Nanobody substitutions against Immunity protein 7

The target is Immunity protein 7 of a polymorphic toxin system, from Streptomycetaceae.

Target sequence: MFEYHGWVTVRESAAAEDDEDFTTERARLRRLVAGIEERARQVGGHGLLDVRWINGEPFVQLAGFANHRDPGIPEFFREVGARAPGSYGLLYVHDDEDRAHPEGFVVHRMVRGRVSEHQDALLSPCIPVLEDPWTS

Starting nanobody, numbered sequentially along the chain: EVQLVESGGGLVQPGGSLRLSCTASGMTFDIISTGWYRQAPGNQRELAATIYNVGFTDYADSVKGRFTISRDKNTVYLQMNSLKPEDTAVYYCHLRYWDDDDLAKSYWGQGTQVTVSS

Folding the sequences together gives this model.
């Protein structure tokens, strides 16, 4: 079982090039997001992996549920951060094939494109009570 | 302190090959990417190829299929095949990294001349 949910608010690095105007910065951002969108299509899969402009700002949405681990999902999340190192977001992953954290979600936290992993303290402690117990 | 050691380059005939290398030392920061930008006289510096620490690569359209970027430990290589006169430029190694404050920073090499001429 491999379940994931997350998003990225996409931002290019904070450092603008010398004397660039708004039009040049927007054009660079559009090319960057187009590259992310192409990679999303290559990663594929049966879940949601969507790049959208909402109110003029670019976002990535991730959600899925699969029988087996798909390492392409967390790898893609990290790829977005590396391409756009002003970005932020969260990706929750529950992978019962992960020997280190089989019992709950690992939270991939992106801050300025940099990703770190954290145990989920909110939902994961409730996993044993999310479903009715089995009866014999 | 970060140091970049660049090597390779030189003069080659059209259709020839060159291999650039860039070795980073003195790093205590997380690397984002290493690659090459190139600048011909009168032009702006442009991306040629980059390899990200997470494993993926990017190429300019003008070099796809001819250039290959790869990494071996702390050294990144650019194999340049089927070189054209249009590839003549100074090639700068470009290192991007996250510093201790999670800010993306750049470090540039001194540049290596590549000349493709009959």
């Amino acid at each position: 079982m491999f379940e994931y949910h997350g998003w990225v608010t996409v931002r290019e690095s904070a450092a603008a090039e010398d004397d660039e105007d708004f039009t040049t910065e927007r054009a660079r951002l559009r090319r960057l997001v187009a590259g992310i969108e192409e990679r999303a299509r290559q990663v594929g899969g049966h879940g949601l992996l969507d790049v959208r402009w909402i109110n003029g700002e670019p976002f990535v949405q991730l959600a899925g549920f699969a029988n087996h681990r798909d390492p392409g999902i967390p790898e893609f999340f990290r790829e977005v951060g590396a391409r756009a190192p002003g970005s932020y977001g969260l990706l929750y992953v529950h992978d019962d094939e992960d020997r280190a954290h089989p019992e709950g979600f690992v939270v991939h936290r992106m801050v300025r494109g940099r990703v770190s992993e954290h145990q989920d303290a909110l939902l994961s402690p409730c996993i044993p009570v999310l479903e009715d117990p089995w009866t014999s | 302190e970060v140091q970049l050691v660049e090597s390779g380059g030189g003069l080659v005939q059209p259709g020839g090959s060159l291999r650039l290398s860039c070795t980073a030392s003195g790093m205590t920061f997380d690397i984002i990417s290493t690659g090459w930008y190139r600048q011909a006289p009168g032009n702006q510096r442009e991306l040629a190829a980059t390899i990200y620490n997470v494993g993926f690569t990017d190429y300019a359209d003008s070099v796809k299929g001819r250039f290959t970027i790869s990494r071996d430990k702390n050294t990144v290589y650019l194999q340049m095949n089927s070189l054209k006169p249009e590839d003549t430029a100074v090639y700068y190694c470009h290192l991007r990294y996250w510093d201790d404050d999670d800010l993306a920073k750049s470090y540039w090499g001194q540049g290596t001349q590549v000349t493709v001429s009959s």

The structures and binding outcomes below were all estimated by computation, and none has been measured in the laboratory.

1. Might the F56L variant be expected to bind the target more poorly? Yes, much poorer binding is expected, so the starting nanobody remains the template. Phe56 sits in CDR2, where its ring rests against Glu79 and Arg83 on a helix of the target. With leucine there, the model no longer settles on a reliable placement, and no contact can be read from it. Leucine is greasy too, so a loss of hydrophobic character is not the answer, and the contacts leave the cause open.

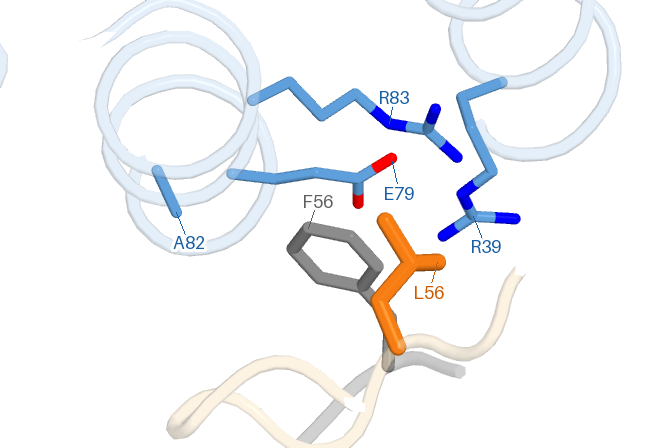
Close-up of F56L, with the old side chain in gray, the new one in orange and target residues including Glu79 and Arg83 in blue. In every panel, a dashed line is a polar contact in that particular model; the discussion ignores those that don't recur across predictions.

2. What is the expected binding outcome of F56N? Probably strongly diminished binding, and the template stays as it was. The same CDR2 phenylalanine, next to the target's Glu79 and Arg83, gives way to a small polar side chain. Again the predicted complex has no dependable arrangement. Asparagine could in principle hydrogen-bond with charged neighbors like these, so the contacts do not explain why it fares so badly.

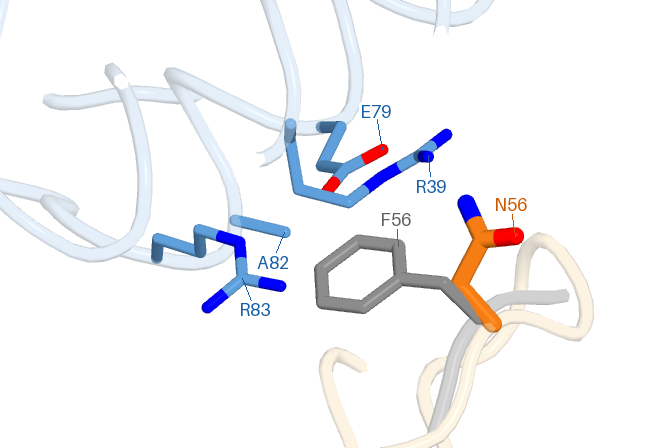
Close-up of F56N, laid onto the earlier design's pose, near the target's Glu79, Ala82 and Arg83.

3. Does F56R leave binding unchanged? No, binding is predicted to go down, and by a large margin. The template is kept. Phe56 is uncharged and lies against both Glu79 and Arg83 of the target. Arginine brings a long, positively charged side chain to the same spot, and the model loses its grip on how the two proteins fit together. One plausible reason is repulsion between the new positive charge and the target's Arg83, which Glu79 alone may not offset.

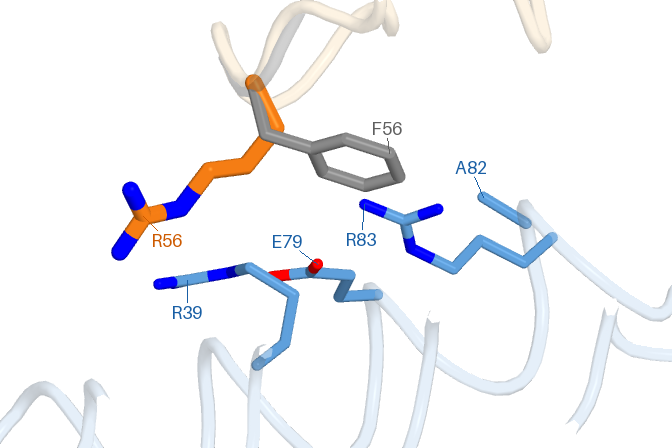
Close-up of F56R, laid onto the earlier design's pose, near the target's Arg39, Glu79 and Arg83.

4. I'm worried Y52S might wreck binding. Should I be? Yes, binding is predicted to worsen greatly, and the template does not change. Tyr52, also in CDR2, lays its ring against the target's Ala82 and Arg83, on the same helix that Phe56 meets. Serine is far smaller and has no ring, and the design no longer yields a trustworthy interface. The likely reason is the loss of that broad aromatic surface.

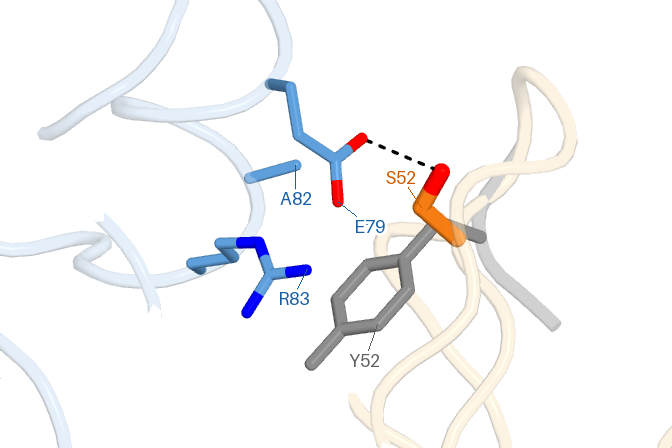
Close-up of Y52S, with the target's Glu79, Ala82 and Arg83 drawn.

5. Might the F56S variant be expected to bind the target more poorly? No; binding should be similar, though with no gain to carry forward, so the template stands. Serine gives up the phenylalanine's contact with the target's Arg83 but forms a hydrogen bond to Glu79. Elsewhere, the binder's Asp102 now also rests against the target's Arg114. The new hydrogen bond may make up for the lost ring contact. This result also warns against a simple rule for position 56: a small polar residue is tolerated here, although asparagine is not.

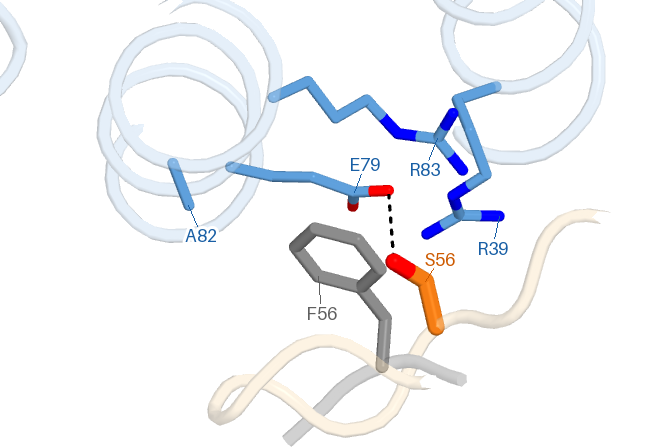
Close-up of F56S, with target residues including Glu79 and Arg83 drawn.

6. What is the expected binding outcome of A104R? Probably much weaker binding, with the template unchanged. Ala104 lies in CDR3, where its small side chain sits against Pro85 in a loop of the target. Once arginine replaces it, the model finds no arrangement it can stand behind. Arginine is much longer and carries a charge, so it may simply be too large for a place that suits alanine.

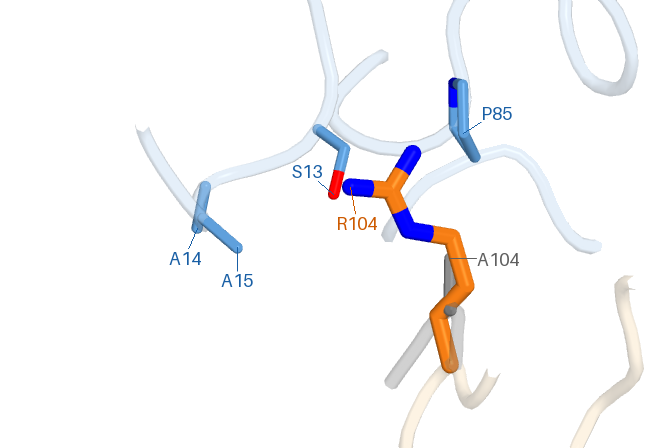
Close-up of A104R, laid onto the earlier design's pose, near the target's Ser13, Ala14 and Pro85.

7. Does D99L leave binding unchanged? No, binding is expected to drop sharply, and the template stays in place. Asp99 is a CDR3 residue that makes only glancing contact with Arg114, on a strand of the target. Even so, putting leucine there leaves the predicted complex without a reliable interface. Leucine removes a negative charge from the neighborhood of a positive one, which may be part of the reason, but so slight a contact does not account for so large a fall.

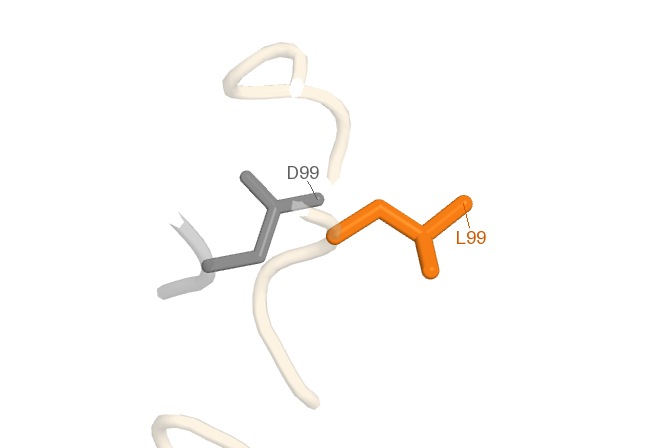
Close-up of D99L, where no target residue is close enough to be drawn.

8. I'm worried I32N might wreck binding. Should I be? No, it seems to leave predicted binding about where it was, and the template is retained. Ile32, in CDR1, rests its greasy side chain on the target's Ala82. Asparagine swaps that contact for a hydrogen bond from its side chain to the backbone of the same residue. One kind of interaction appears to stand in for the other, which would fit an outcome with no clear change.

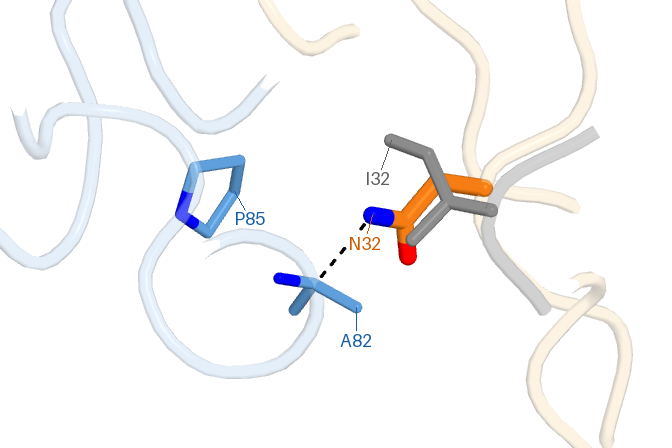
Close-up of I32N, with the target's Ala82 and Pro85 drawn.

9. Might the Y52L variant be expected to bind the target more poorly? Yes, far poorer binding is expected, and the template is not replaced. Tyr52 touches the target's Ala82 and Arg83, and leucine keeps some of its greasy bulk but not its ring. The predicted interface falls apart all the same, as it does with serine. Taken together, the two substitutions suggest that the aromatic ring matters here, and that hydrophobic character alone is not enough.

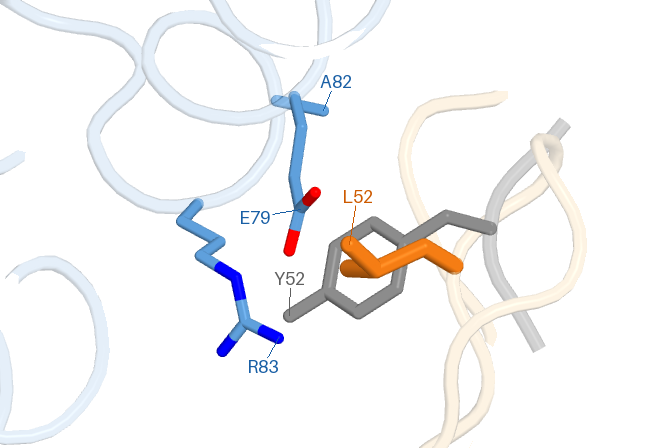
Close-up of Y52L, with the target's Glu79, Ala82 and Arg83 drawn.

10. What is the expected binding outcome of W98Q? Probably severely diminished binding, so the template holds. Trp98 is a large CDR3 residue. Its side chain hydrogen-bonds to the backbone of the target's Arg112 and also covers Gly113 and Arg114. Glutamine can still form hydrogen bonds, but it is smaller and has no ring, and the model gives no dependable pose for it. Loss of the wide aromatic surface is the likeliest explanation.

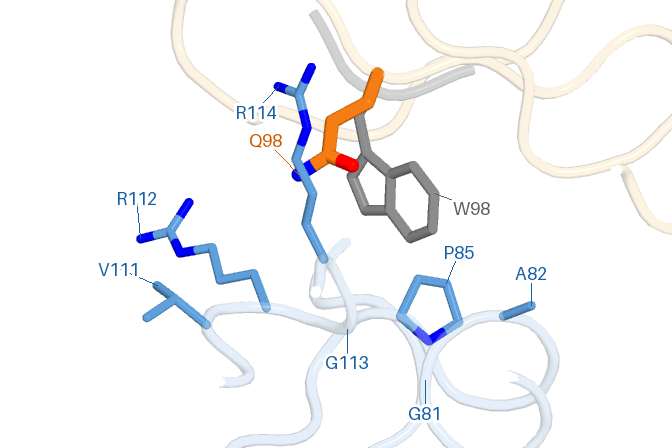
Close-up of W98Q, laid onto the earlier design's pose, near the target's Arg112, Gly113 and Arg114.

11. Does L103Y leave binding unchanged? No, predicted binding goes up, and this design becomes the new template. Leu103, in CDR3, rests against Arg112 in a loop of the target. Tyrosine keeps that contact and adds a hydrogen bond to the same arginine. Its ring and hydroxyl group offer both a broad surface and a polar partner, which probably suits an arginine better than leucine's purely greasy side chain does.

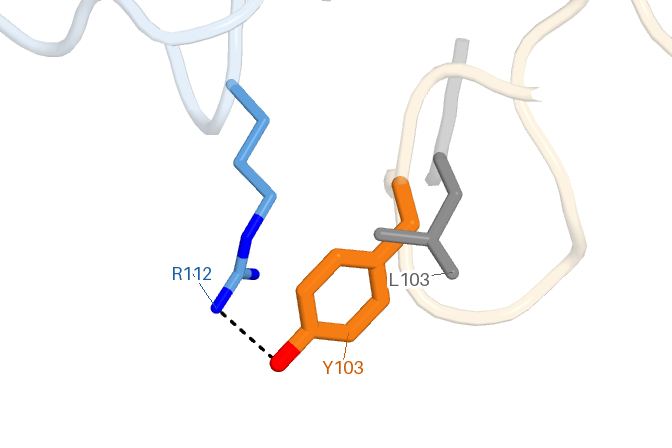
Close-up of L103Y, with the target's Arg112 drawn.

12. I'm worried Y52G might wreck binding. Should I be? Yes, binding is predicted to worsen, and the template keeps Tyr52. In this template the tyrosine rests on the target's Ala82. Glycine has no side chain to put in its place and holds no lasting contact with the target. Farther along, the backbone hydrogen bond from the binder's Asp99 to the target's Arg114 disappears too. The missing ring is again the likely cause, in line with the serine and leucine results.

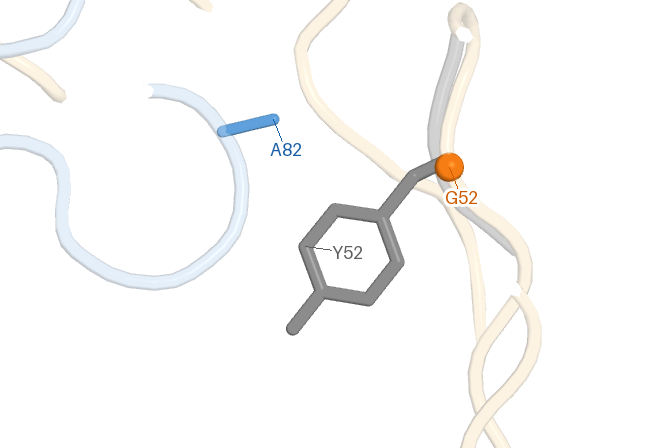
Close-up of Y52G, with the target's Ala82 drawn.

13. Might the F56K variant be expected to bind the target more poorly? Yes, much poorer binding is expected, and the template is unaltered. Phe56 now lies against Glu79, Ala82 and Arg83 of the target. Lysine brings a positive charge, as arginine did, and once more no reliable interface emerges. Repulsion from the target's Arg83 would fit both results, even with the negatively charged Glu79 close by.

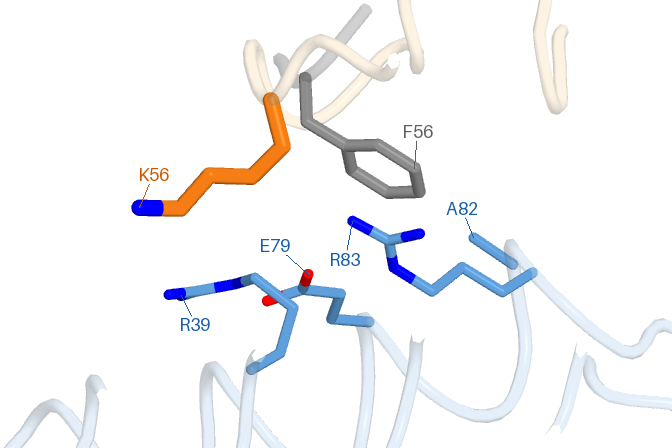
Close-up of F56K, with the target's Arg39, Glu79, Ala82 and Arg83 drawn.

14. What is the expected binding outcome of V54L? Probably improved binding, and this design takes over as the template. Val54, in CDR2, only brushes the target's Ala82. Leucine, slightly longer, settles against Arg78 on the same helix. Other contacts shift as well: Tyr52 regains Arg83, and the backbone of Asp102 hydrogen-bonds to the target's Arg112, while Tyr103 loses its own hydrogen bond to that arginine. The extra reach of leucine is a reasonable explanation, though these other shifts may contribute.

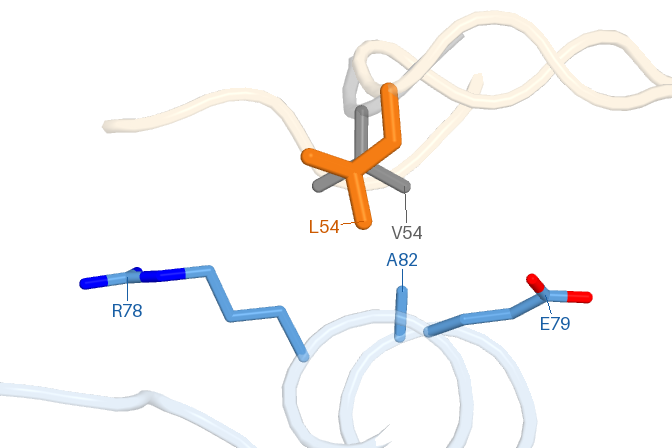
Close-up of V54L, with the target's Arg78, Glu79 and Ala82 drawn.

15. Does D58Y leave binding unchanged? No, binding is predicted to fall steeply, and the template remains. Asp58, at the end of CDR2, forms a salt bridge with the target's Arg83. Tyrosine carries no negative charge to replace it and keeps no stable contact with the target. The backbone hydrogen bond from the binder's Asp99 to the target's Arg114 goes as well. Losing the charge pairing is the most likely reason for the decline.

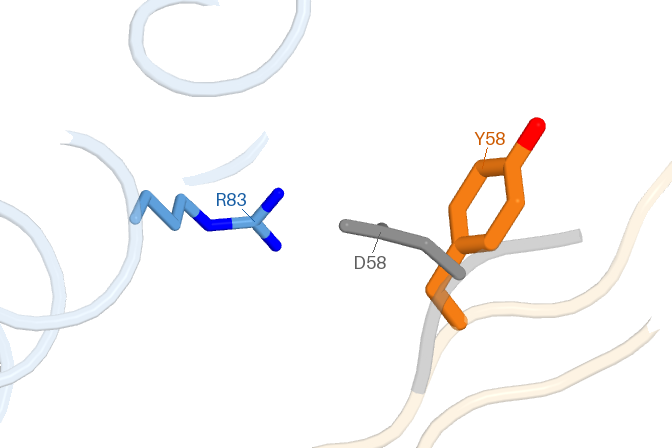
Close-up of D58Y, with the target's Arg83 drawn.

16. I'm worried F56H might wreck binding. Should I be? Yes, binding is predicted to worsen, and the template still carries Phe56. Histidine stays against the target's Glu79 and adds a hydrogen bond to it, but no longer touches Arg83. That lost contact may be part of the cost. It cannot be the whole story, because serine also gave up Arg83, in an earlier template, with little predicted change.

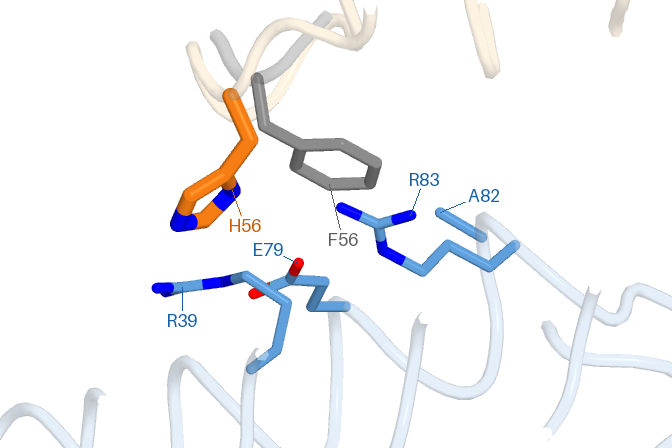
Close-up of F56H, with the target's Arg39, Glu79, Ala82 and Arg83 drawn.

17. Might the D102G variant be expected to bind the target more poorly? No; it should bind better, and it becomes the template. This is surprising on paper. Asp102, in CDR3, has a salt bridge with the target's Arg114 and a backbone hydrogen bond to Arg112. Glycine keeps only light contact with the two arginines, and the binder's Asp99 loses its backbone hydrogen bond to Arg114. The contacts do not explain the gain. The new design does still have a salt bridge to Arg114, made by Asp30 in CDR1.

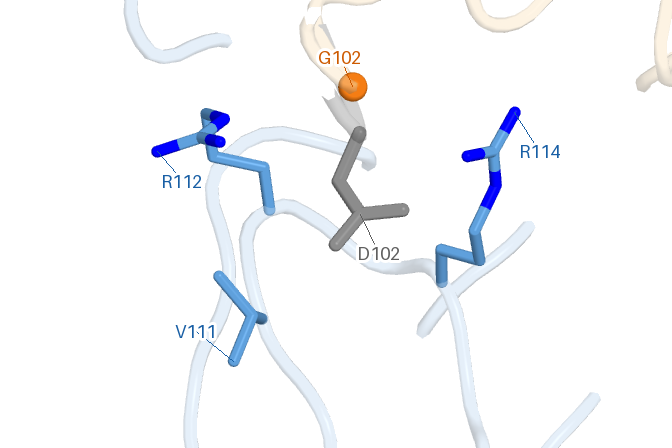
Close-up of D102G, with the target's Val111, Arg112 and Arg114 drawn.

18. What is the expected binding outcome of L54W? Probably greatly diminished binding, so the template is not displaced. Leu54 rests on the target's Arg78. Tryptophan keeps that contact and adds Glu79 and Ala82, yet its neighbors move. Phe56 shifts from the target's Arg83 to Arg39, and Arg96 leaves Pro85 to hydrogen-bond with the backbone of Ala82. The larger side chain may gain its own contacts by disturbing those around it.

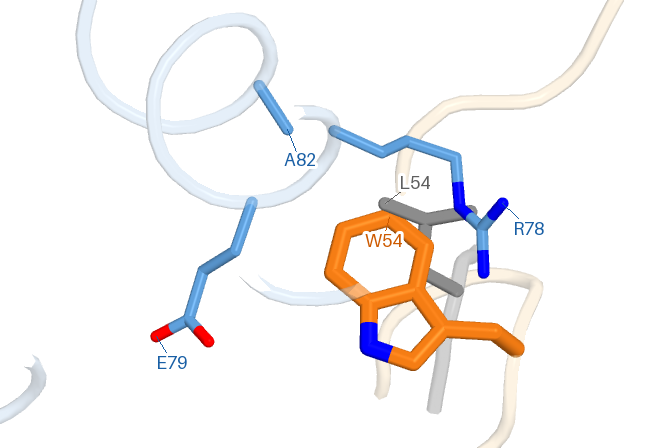
Close-up of L54W, with the target's Arg78, Glu79 and Ala82 drawn.

The best design overall is therefore the one that combines L103Y, V54L and D102G. It is predicted to bind far better than the starting nanobody, although its modelled interface is only moderately certain.

Final nanobody: EVQLVESGGGLVQPGGSLRLSCTASGMTFDIISTGWYRQAPGNQRELAATIYNLGFTDYADSVKGRFTISRDKNTVYLQMNSLKPEDTAVYYCHLRYWDDDGYAKSYWGQGTQVTVSS

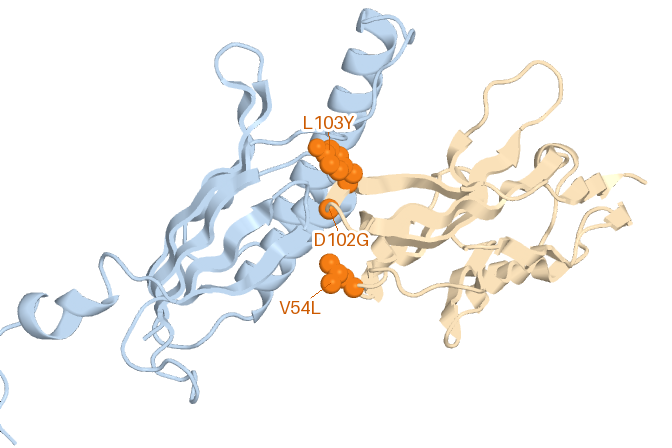
The whole final complex, with the target in pale blue, the binder in pale orange and the side chains that differ from the start shown as orange spheres.

What does this target want from a binder? It presents a helix carrying Arg78, Glu79, Ala82 and Arg83, flanked by Pro85 and by a stretch from Arg112 to Arg114. The predictions favor aromatic side chains at two places against it. Tyr52 is the better supported, since serine, leucine and glycine are all expected to do worse. Trp98 also looks important, though glutamine is the only alternative tried.

With so many arginines on the target, acidic residues have natural partners. The predictions favor keeping Asp58, which pairs with Arg83, and Asp99, though each rests on a single substitution. Asp30 pairs with Arg114 but was never varied. More acid is not always better: glycine is preferred to aspartate at position 102, for reasons the contacts do not show.

Size needs matching to place. At position 54, leucine is favored over both the shorter valine and the much larger tryptophan. Position 104 appears to want something small like alanine, and a long, charged arginine there is best avoided. At position 103, tyrosine is favored over leucine. Its hydrogen bond to Arg112 did not persist in later templates, but its contact with that residue did.

Two positions call for looser advice. Position 32 seems to accept either isoleucine or asparagine. At position 56, phenylalanine is a sound choice and positive charges are predicted to be harmful, but serine comes out about level while leucine, asparagine and histidine do not, so no single property explains what that site needs.